# Designing a nanobody against an Asgard DUF892 family protein

The target is a DUF892 family protein from the Asgard group.

Target sequence: MARRDNPVYNMLNLALANSLNHMQFYLDAANAVETPKIKALLMVLAEAEEELAEKIEDMMITGIVDEVSEAAGIHLEEPDETPFDLAREDSDPRIFICNKALRQEANGFSFYRSIAIRAKSDVVRSLFTYFAHFKTEQIRKIRRICDTF

Starting nanobody, numbered sequentially along the chain: QVQLQESGGGLVQAGGSLRLSCAASGGTQGLRGMGWFRQAPGKEREFVAASRLRSDKTYYADSVRGRFTISRDNAKNTVYLEMNSLKPEDTAVYYCAALVLIKSSREYGLLALFWGQGTQVTVSS

Structure prediction before any mutation:
């Protein structure tokens, strides 16, 4: 029946839920915004979350965690989490969305990094280093667009 | 809850072929992928092949790559495993597996792996 006693499975389900919820958030936000550059950014962020979710599903069905190999040699850099122009956050919808996305990705980075640091298993440590790195890439995408406002 | 029914196992001579089927029914909402695992006596269950339901992606264990082919019929929620050039070391119980995304009243999805009852494949010398 189900694999209730596999701790890697439980950890993968945690990451999968995170990616699916973030994907849905970005899709919903993209449908609600009018600014073309922001809509495009949100769609790119959603697509990246969908791709990660597909990789996690593949790990779960095959029992193979190829991304563990990709995590070898990753040196996690602290992402730039500096908020965009807080004085304008309540009055400029572009700044509001940019900061909301940034806060979500920054929280995700911290969460995944803390799991990786505390992991007793090399597999769990490598997986969550990989997931934390993914969040640094999402933050980089946000900064590239949102620094222009 | 999804139910999985395997068929197609049997006895075959080395070098021969078999085709396994696995049909998923009941609770197939959220079905994301299907695949095959096998377990020889005294060994742990090992991955054989898998197919995603909404893409062309397929996956194979190295021990079967080039000899086995997984395919699917999405209308029937059925996956097939064509096994060619069979070897005695392929002898095992073959289990169908289904990967199902289970939604709860909370906003998080939960992915679960379900198993069939298994079908015996025996490859004689």
């Amino acid at each position: 029946m189900a694999r209730r006693d596999n701790p890697v499975y439980n950890m993968l389900n945690l990451a999968l839920a995170n990616s699916l919820n973030h994907m849905q958030f970005y899709l919903d936000a993209a449908n609600a915004v009018e600014t073309p550059k922001i809509k495009a950014l949100l769609m790119v962020l959603a697509e990246a979350e969908e791709e990660l979710a597909e990789k996690i599903e593949d790990m779960m069905i095959t029992g193979i965690v190829d991304e563990v190999s990709e995590a070898a040699g990753i040196h996690l850099e602290e992402p730039d989490e500096t908020p965009f122009d807080l004085a304008r956050e309540d009055s400029d919808p572009r700044i509001f969305i940019c900061n909301k996305a940034l806060r979500q990705e920054a929280n995700g980075f911290s969460f995944y990094r803390s799991i990786a640091i505390r992991a007793k298993s090399d597999v769990v440590r490598s997986l969550f280093t990989y997931f934390a790195h993914f969040k640094t890439e999402q933050i980089r995408k946000i900064r590239r667009i949102c620094d222009t406002f | 809850q999804v139910q999985l029914q395997e068929s197609g196992g049997g006895l075959v001579q080395a070098g021969g072929s078999l085709r396994l089927s696995c049909a998923a029914s009941g609770g197939t909402q959220g079905l994301r992928g299907m695949g095959w695992f096998r377990q020889a006596p005294g060994k742990e269950r090992e991955f054989v092949a898998a197919s995603r339901l909404r893409s062309d992606k397929t996956y194979y264990a190295d021990s079967v790559r080039g000899r086995f082919t997984i395919s699917r019929d999405n209308a029937k929620n059925t996956v097939y495993l064509e096994m060619n050039s069979l070897k005695p070391e392929d002898t095992a119980v073959y289990y169908c597996a289904a990967l199902v995304l289970i939604k709860s009243s909370r906003e998080y999805g939960l992915l679960a792996l379900f198993w069939g009852q298994g079908t015996q494949v025996t490859v004689s010398s």

All structures and binding effects described here are computed predictions, not experimental measurements.

## Tyr108 to Arg, Leu110 to His and Leu113 to Phe

These CDR3 mutations leave predicted binding about level with the starting nanobody, which remains the working design. Arg108 rests against target Ala17 and Asn21, where tyrosine only grazed Asn21. However, His110 loosens leucine's contact with target Asn13, and Phe113 gives up target Tyr9 for glancing contacts nearby. Gains and losses may cancel.

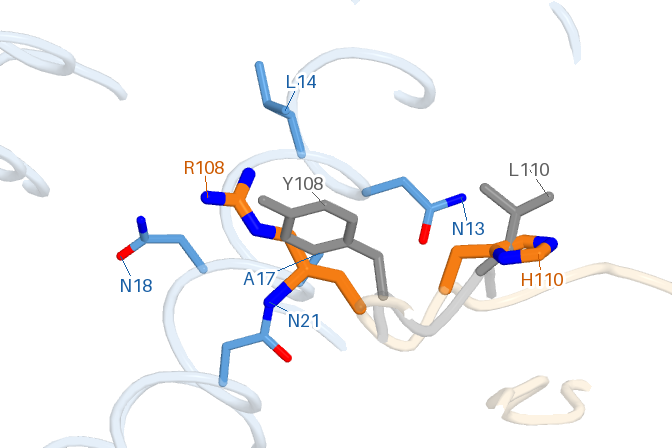
Tyr108 to Arg and Leu110 to His near target Asn13, Ala17 and Asn21, with old side chains gray, new ones orange and target residues blue. Here and below, any dashes link polar atoms that lie close in one sampled model; some don't hold up in repeat predictions, and the text doesn't count them.

## Gly35 to Glu

Gly35 to Glu in CDR1 is predicted to impair binding and is dropped. Glycine lies just within reach of target Ile61, and with glutamate the complex cannot be modelled reliably. A larger, charged side chain probably fits poorly beside this hydrophobic residue.

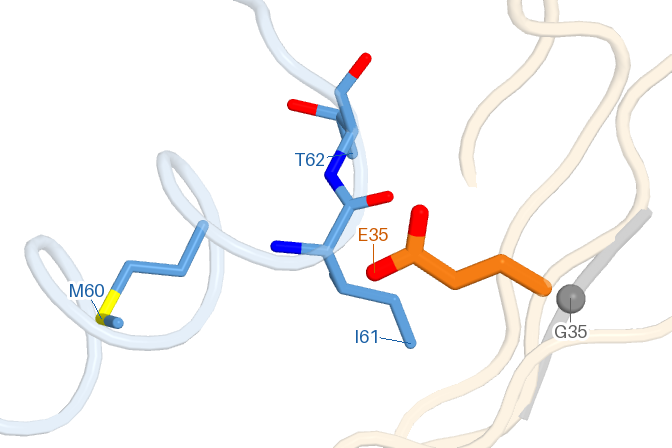
Gly35 to Glu, laid onto the earlier pose, near target Met60, Ile61 and Thr62.

## Leu101 to Arg

With Leu101 to Arg in CDR3, the nanobody comes out far ahead in the prediction and becomes the working design. Leucine lay against target Leu20, whereas arginine forms a salt bridge with target Glu57. Elsewhere, nanobody Phe114 gains contact with target Arg3, and nanobody Arg52 loses its hold on target Glu54. The likely benefit is that position 101 now offers a polar partner to an acidic stretch of helix.

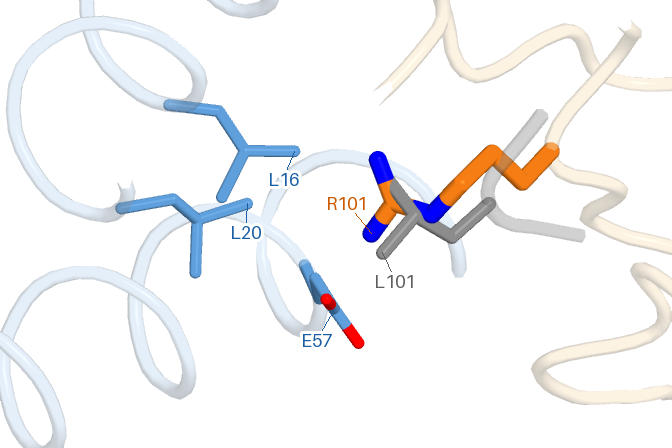
Leu101 to Arg beside target Leu16, Leu20 and Glu57.

## Arg52 to Lys, Tyr59 to Val, Arg101 to Lys and Leu111 to Arg

This design is expected to be a much weaker binder and is set aside. Lys101 makes no lasting contact, and Val59 keeps target Thr62 but loses tyrosine's hydrogen bond and packing with target Asp58. Lys52 still pairs with Asp58 while trading target Glu57 for Glu54. Arg111 picks up a salt bridge to Glu57, yet supplying that charge from another position does not rescue the combination.

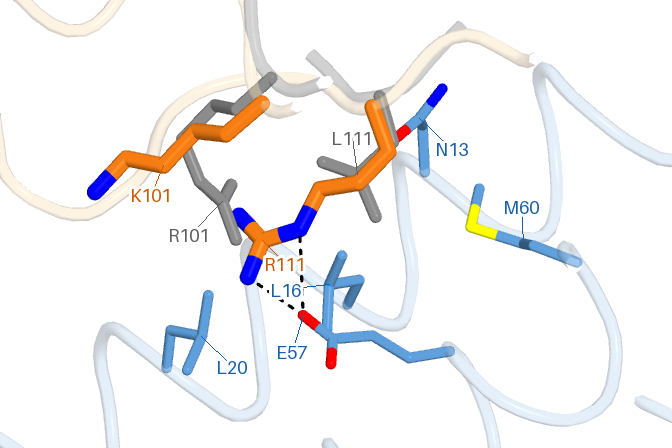
Leu111 to Arg and Arg101 to Lys among target Asn13, Leu16, Leu20, Glu57 and Met60.

## Arg32 to Lys, Tyr59 to Arg and Leu113 to Glu

Together these mutations put the design far behind in the prediction, and none is kept. No dependable binding geometry emerges. The original side chains supplied a salt bridge to target Glu57 from position 32, contacts with target Asp58 and Thr62 from 59, and packing against target Tyr9 from 113. Replacing hydrophobic surface with charge may be costly, but the effects cannot be separated.

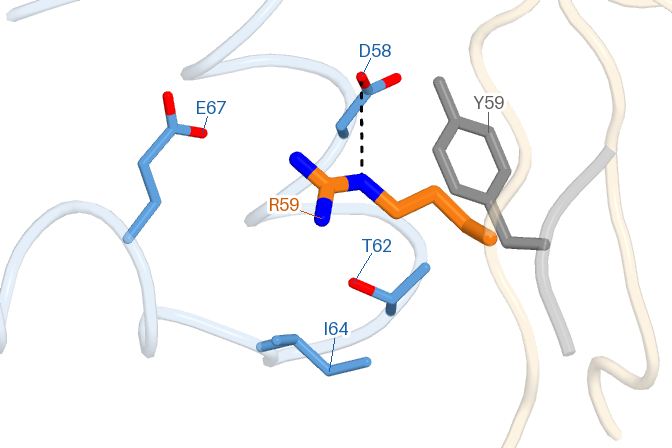
Tyr59 to Arg near target Asp58, Thr62, Ile64 and Glu67.

## Tyr108 to Glu

Tyr108 to Glu makes little difference to predicted binding, so the working design stands. Tyrosine lies against target Leu20 and Asn21, while glutamate finds no stable partner. Contacts also shuffle near the target's N-terminus, where nanobody Arg45 approaches the like-charged target Arg3. The ring at 108 appears dispensable.

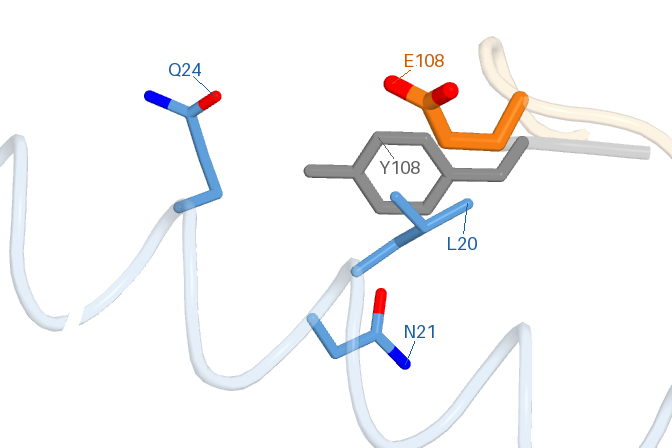
Tyr108 to Glu near target Leu20, Asn21 and Gln24.

## Arg54 to Ser, Gly109 to Pro and Leu111 to Ala

This combination is predicted to improve binding and becomes the working design. In CDR2, Ser54 brushes target Glu54, where arginine had no regular partner. In CDR3, Pro109 adds contact with target Ala17 that glycine lacked. Ala111 gives up leucine's packing with target Leu16 and Glu57 but keeps Met60, and its backbone now hydrogen-bonds to target Tyr9 as well as Asn13.

The nanobody shifts, and its Arg32 and Arg52 both form salt bridges with target Glu54, though Arg52 releases Glu57. Proline may stiffen the loop while alanine lets it settle closer, but neither is tested alone.

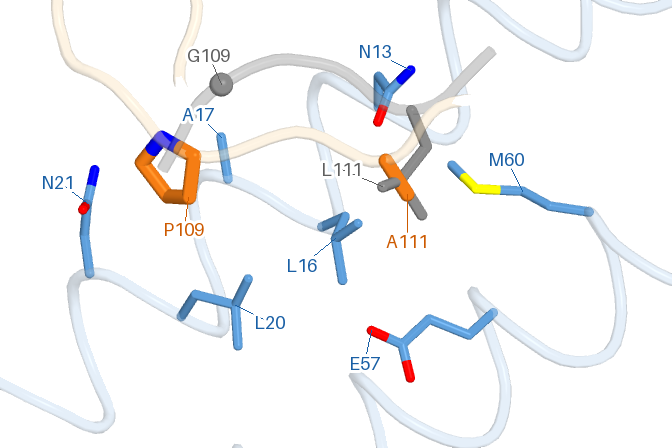
Leu111 to Ala and Gly109 to Pro near target Asn13, Leu16, Ala17, Glu57 and Met60.

## Ala112 to Ser

Predicted binding is essentially unchanged by Ala112 to Ser, and alanine stays. It only skims target Tyr9, and serine makes no persistent contact, so the added hydroxyl seems to have little to do here.

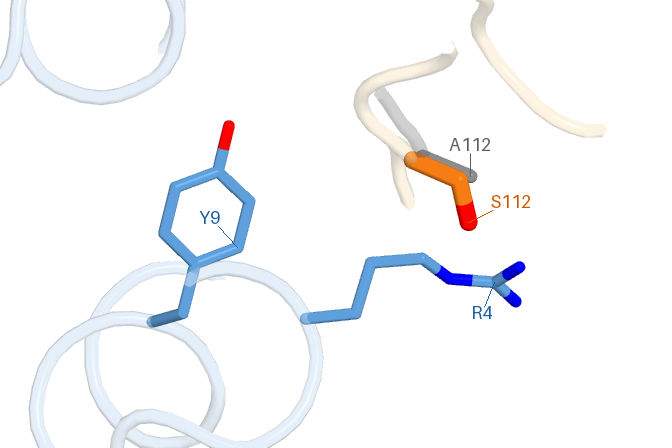
Ala112 to Ser near target Arg4 and Tyr9.

## Arg32 to Gln, Arg52 to Pro, Tyr59 to Glu and Leu113 to Asp

The resulting design falls far behind in the prediction and is discarded. Its placement on the target is uncertain, so only the old contacts offer clues. The mutations remove the arginines that paired with target Glu54, Glu57 and Asp58, and put a negative charge where nanobody Tyr59 hydrogen-bonded to Asp58. Lost attraction and new repulsion are plausible causes. Proline may also distort CDR2, and Asp113 replaces a hydrophobic residue beside target Tyr9.

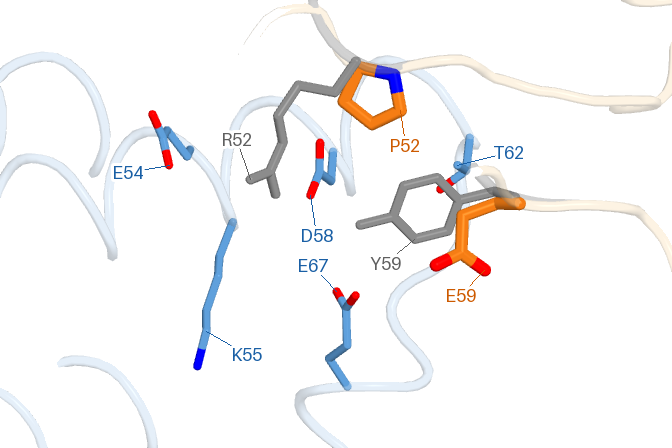
Tyr59 to Glu and Arg52 to Pro, laid onto the earlier pose, near target Glu54, Asp58 and Thr62.

## Arg32 to Asn

Arg32 to Asn is expected to give a weaker binder, so arginine is retained. Asparagine still touches target Glu57 and hydrogen-bonds to it, but the salt bridges to target Glu54 and Glu57 disappear. Nanobody Arg52 moves its own salt bridge from Glu54 to Glu57. A short, neutral side chain seems less suited to this acidic patch than a long, positive one.

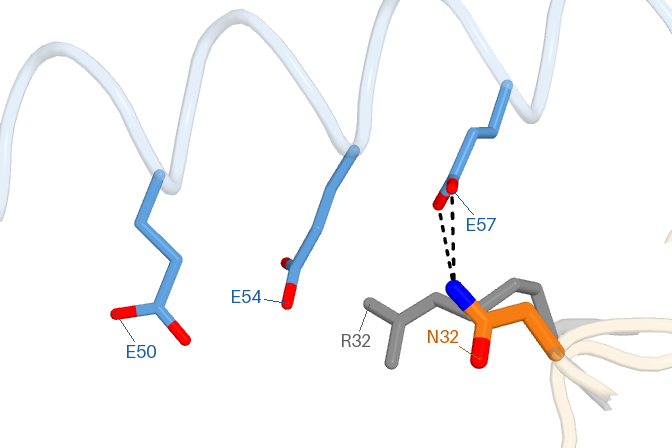
Arg32 to Asn facing target Glu50, Glu54 and Glu57.

## Tyr59 to Phe, Arg101 to Asn, Tyr108 to Ala and Pro109 to Leu

These mutations are predicted to impair binding and are not carried forward. Phe59 preserves packing with target Asp58 and Thr62 but lacks the hydroxyl that bonded to Asp58. Asn101 replaces the salt bridge to target Glu57 with a hydrogen bond and misses target Leu20, which arginine now reaches. Leu109 meets Leu20 instead of target Ala17, while position 108 stays out of contact. Several modest losses may add up.

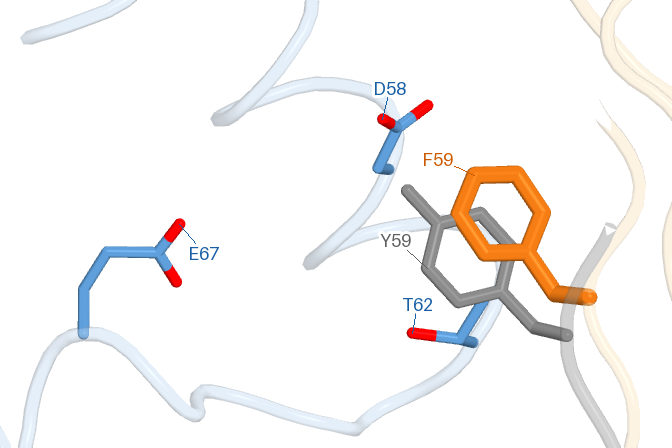
Tyr59 to Phe beside target Asp58, Thr62 and Glu67.

## Arg32 to Lys, Lys57 to Asn, Tyr59 to Trp and Leu110 to Ile

This design comes out roughly even in the prediction, leaving the working design in place. Lys32 stays against target Glu57 without arginine's salt bridges, and Asn57 loses a faint contact with target Asp58. Trp59 covers target Asp58 and Thr62 without the hydrogen bond, while Ile110 meets target Asn13 as leucine did. Preserving side-chain character may suffice: position 32 remains positive, 59 aromatic and 110 hydrophobic.

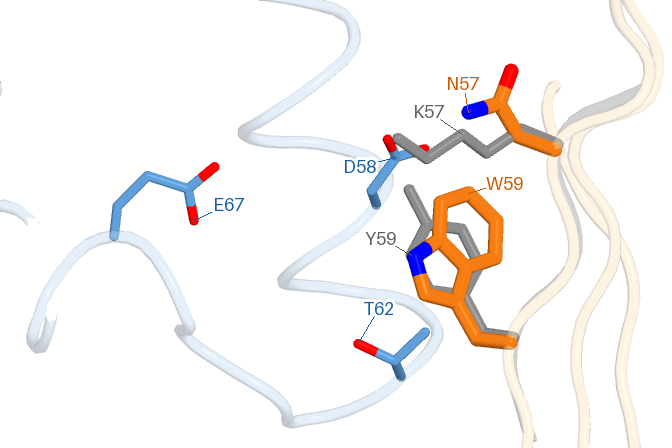
Tyr59 to Trp and Lys57 to Asn near target Asp58, Thr62 and Glu67.

## Ser54 to Arg

Reverting Ser54 to Arg has no clear effect on predicted binding, and serine is kept. Arginine finds no lasting partner where serine grazed target Glu54. The nanobody shifts, its Arg32 and Arg52 lose their salt bridges to Glu54, and Arg52 regains target Glu57. This suggests that the earlier gain owed more to Pro109, Ala111 or both than to Ser54.

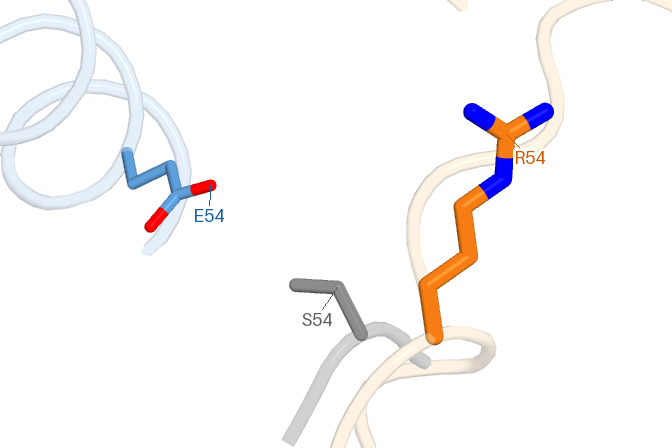
Ser54 to Arg near target Glu54.

## Arg101 to Tyr

With Arg101 to Tyr, the nanobody is expected to bind about as well as before, and arginine remains. Tyrosine exchanges the salt bridge to target Glu57 for a hydrogen bond, keeps target Leu20, and adds packing with Leu16 and Glu57. The pose shifts, rearranging the other salt bridges. Charge therefore seems optional at 101 if the side chain can both bond to Glu57 and cover the neighbouring hydrophobic surface.

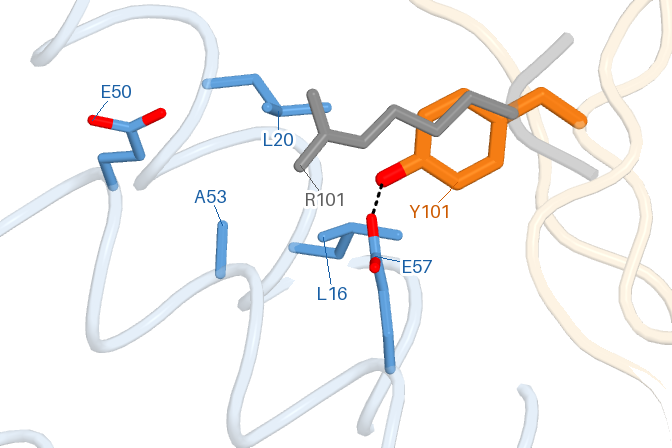
Arg101 to Tyr among target Leu16, Leu20, Glu50, Ala53 and Glu57.

## Arg32 to Gly, Arg52 to Asn, Tyr59 to Lys and Arg101 to Ile

A much weaker binder is predicted from this set, which is dropped. Gly32 loses contact, Asn52 holds target Asp58 only by a hydrogen bond, and Ile101 touches target Glu57 with no polar group to offer. Lys59 lies along target Asp58 and Thr62 and forms a salt bridge with Glu67. That new pairing apparently cannot offset the loss of the arginines facing target Glu54, Glu57 and Asp58.

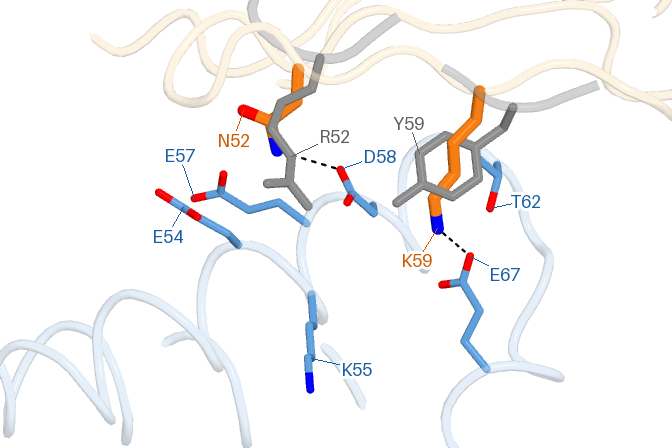
Tyr59 to Lys and Arg52 to Asn near target Glu54, Glu57, Asp58, Thr62 and Glu67.

## Leu110 to Tyr

Leu110 to Tyr comes out ahead in the prediction and joins the working design. Both side chains rest against target Asn13, and nanobody Ala50 regains contact with target Ile61. The broad ring may cover Asn13 better, though the contacts do not clearly explain the gain.

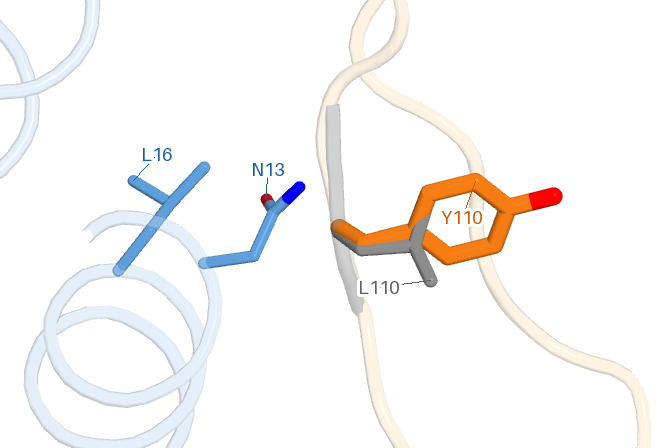
Leu110 to Tyr beside target Asn13 and Leu16.

## Gly33 to Ala, Tyr108 to Glu, Ala112 to Ser and Leu113 to Phe

This design is expected to be a stronger binder and becomes the working design. Phe113 retains leucine's contacts with target Tyr9 and Ile61 and extends to Arg3 and Met60. Glu108 hydrogen-bonds to target Asn21, where tyrosine had no stable contact. Ser112 comes lightly against target Arg4 and Tyr9, and Ala33, like glycine, only skims Ile61. Nanobody Phe47 also gains contact with Ile61 as Ala50 loses it.

Fuller hydrophobic packing is a plausible explanation, but no mutation can take sole credit. Glu108 and Ser112 were each neutral alone, and Phe113 appeared in a neutral combination, so their value may depend on the surrounding loop.

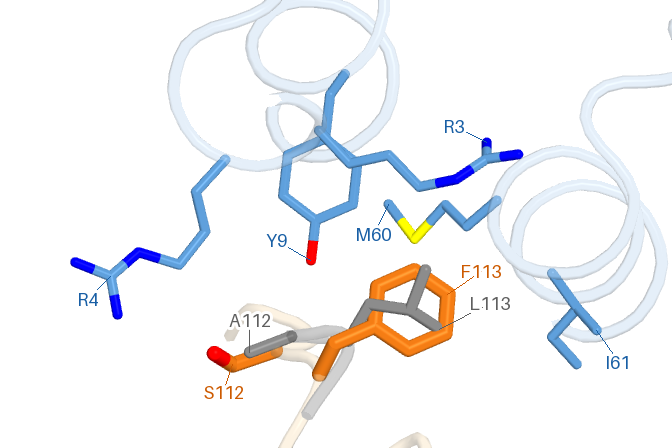
Leu113 to Phe and Ala112 to Ser near target Arg3, Arg4, Tyr9, Met60 and Ile61.

## The resulting nanobody

The best design overall is this last one: QVQLQESGGGLVQAGGSLRLSCAASGGTQGLRAMGWFRQAPGKEREFVAASRLSSDKTYYADSVRGRFTISRDNAKNTVYLEMNSLKPEDTAVYYCAALVRIKSSREEPYASFFWGQGTQVTVSS

It carries Ala33, Ser54, Arg101, Glu108, Pro109, Tyr110, Ala111, Ser112 and Phe113. It comes out far ahead of the starting nanobody in the prediction, and its interface is modelled with confidence.

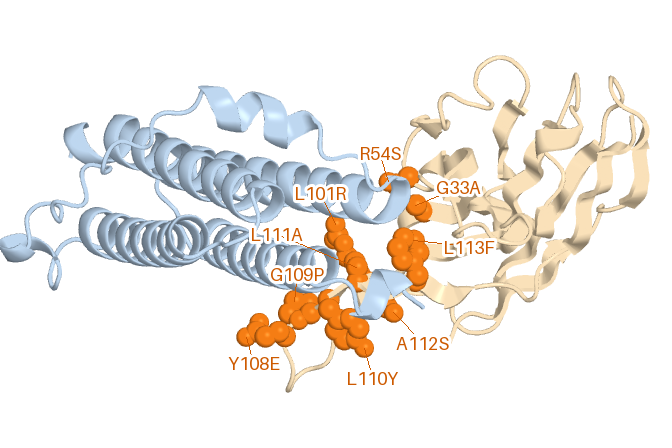
The final complex, with the target pale blue, the nanobody pale orange and side chains that differ from the start as orange spheres.

## What this target wants from a binder

The predictions favor long, positive side chains facing target Glu50, Glu54, Glu57 and Asp58, supplied here by nanobody Arg32, Arg52 and Arg101. Lysine at 32 is tolerated in one combination, and tyrosine can substitute at 101. They also favor an aromatic residue at nanobody position 59, over target Asp58 and Thr62, with its hydrogen bond apparently optional.

Around target Tyr9, Met60 and Ile61, hydrophobic packing is preferred, provided by nanobody Phe47, Leu99 and Phe113. Along target Asn13 and Ala17, the favored CDR3 combines Pro109, Tyr110 and a small Ala111 whose backbone hydrogen-bonds to the target. Nanobody positions 54, 108 and 112 appear more permissive.

The predictions argue against glutamate at nanobody position 35 and against replacing the interface arginines with short, neutral residues. Non-aromatic residues at 59 and acidic residues at 113 are also best avoided, although that evidence comes only from designs carrying several mutations at once.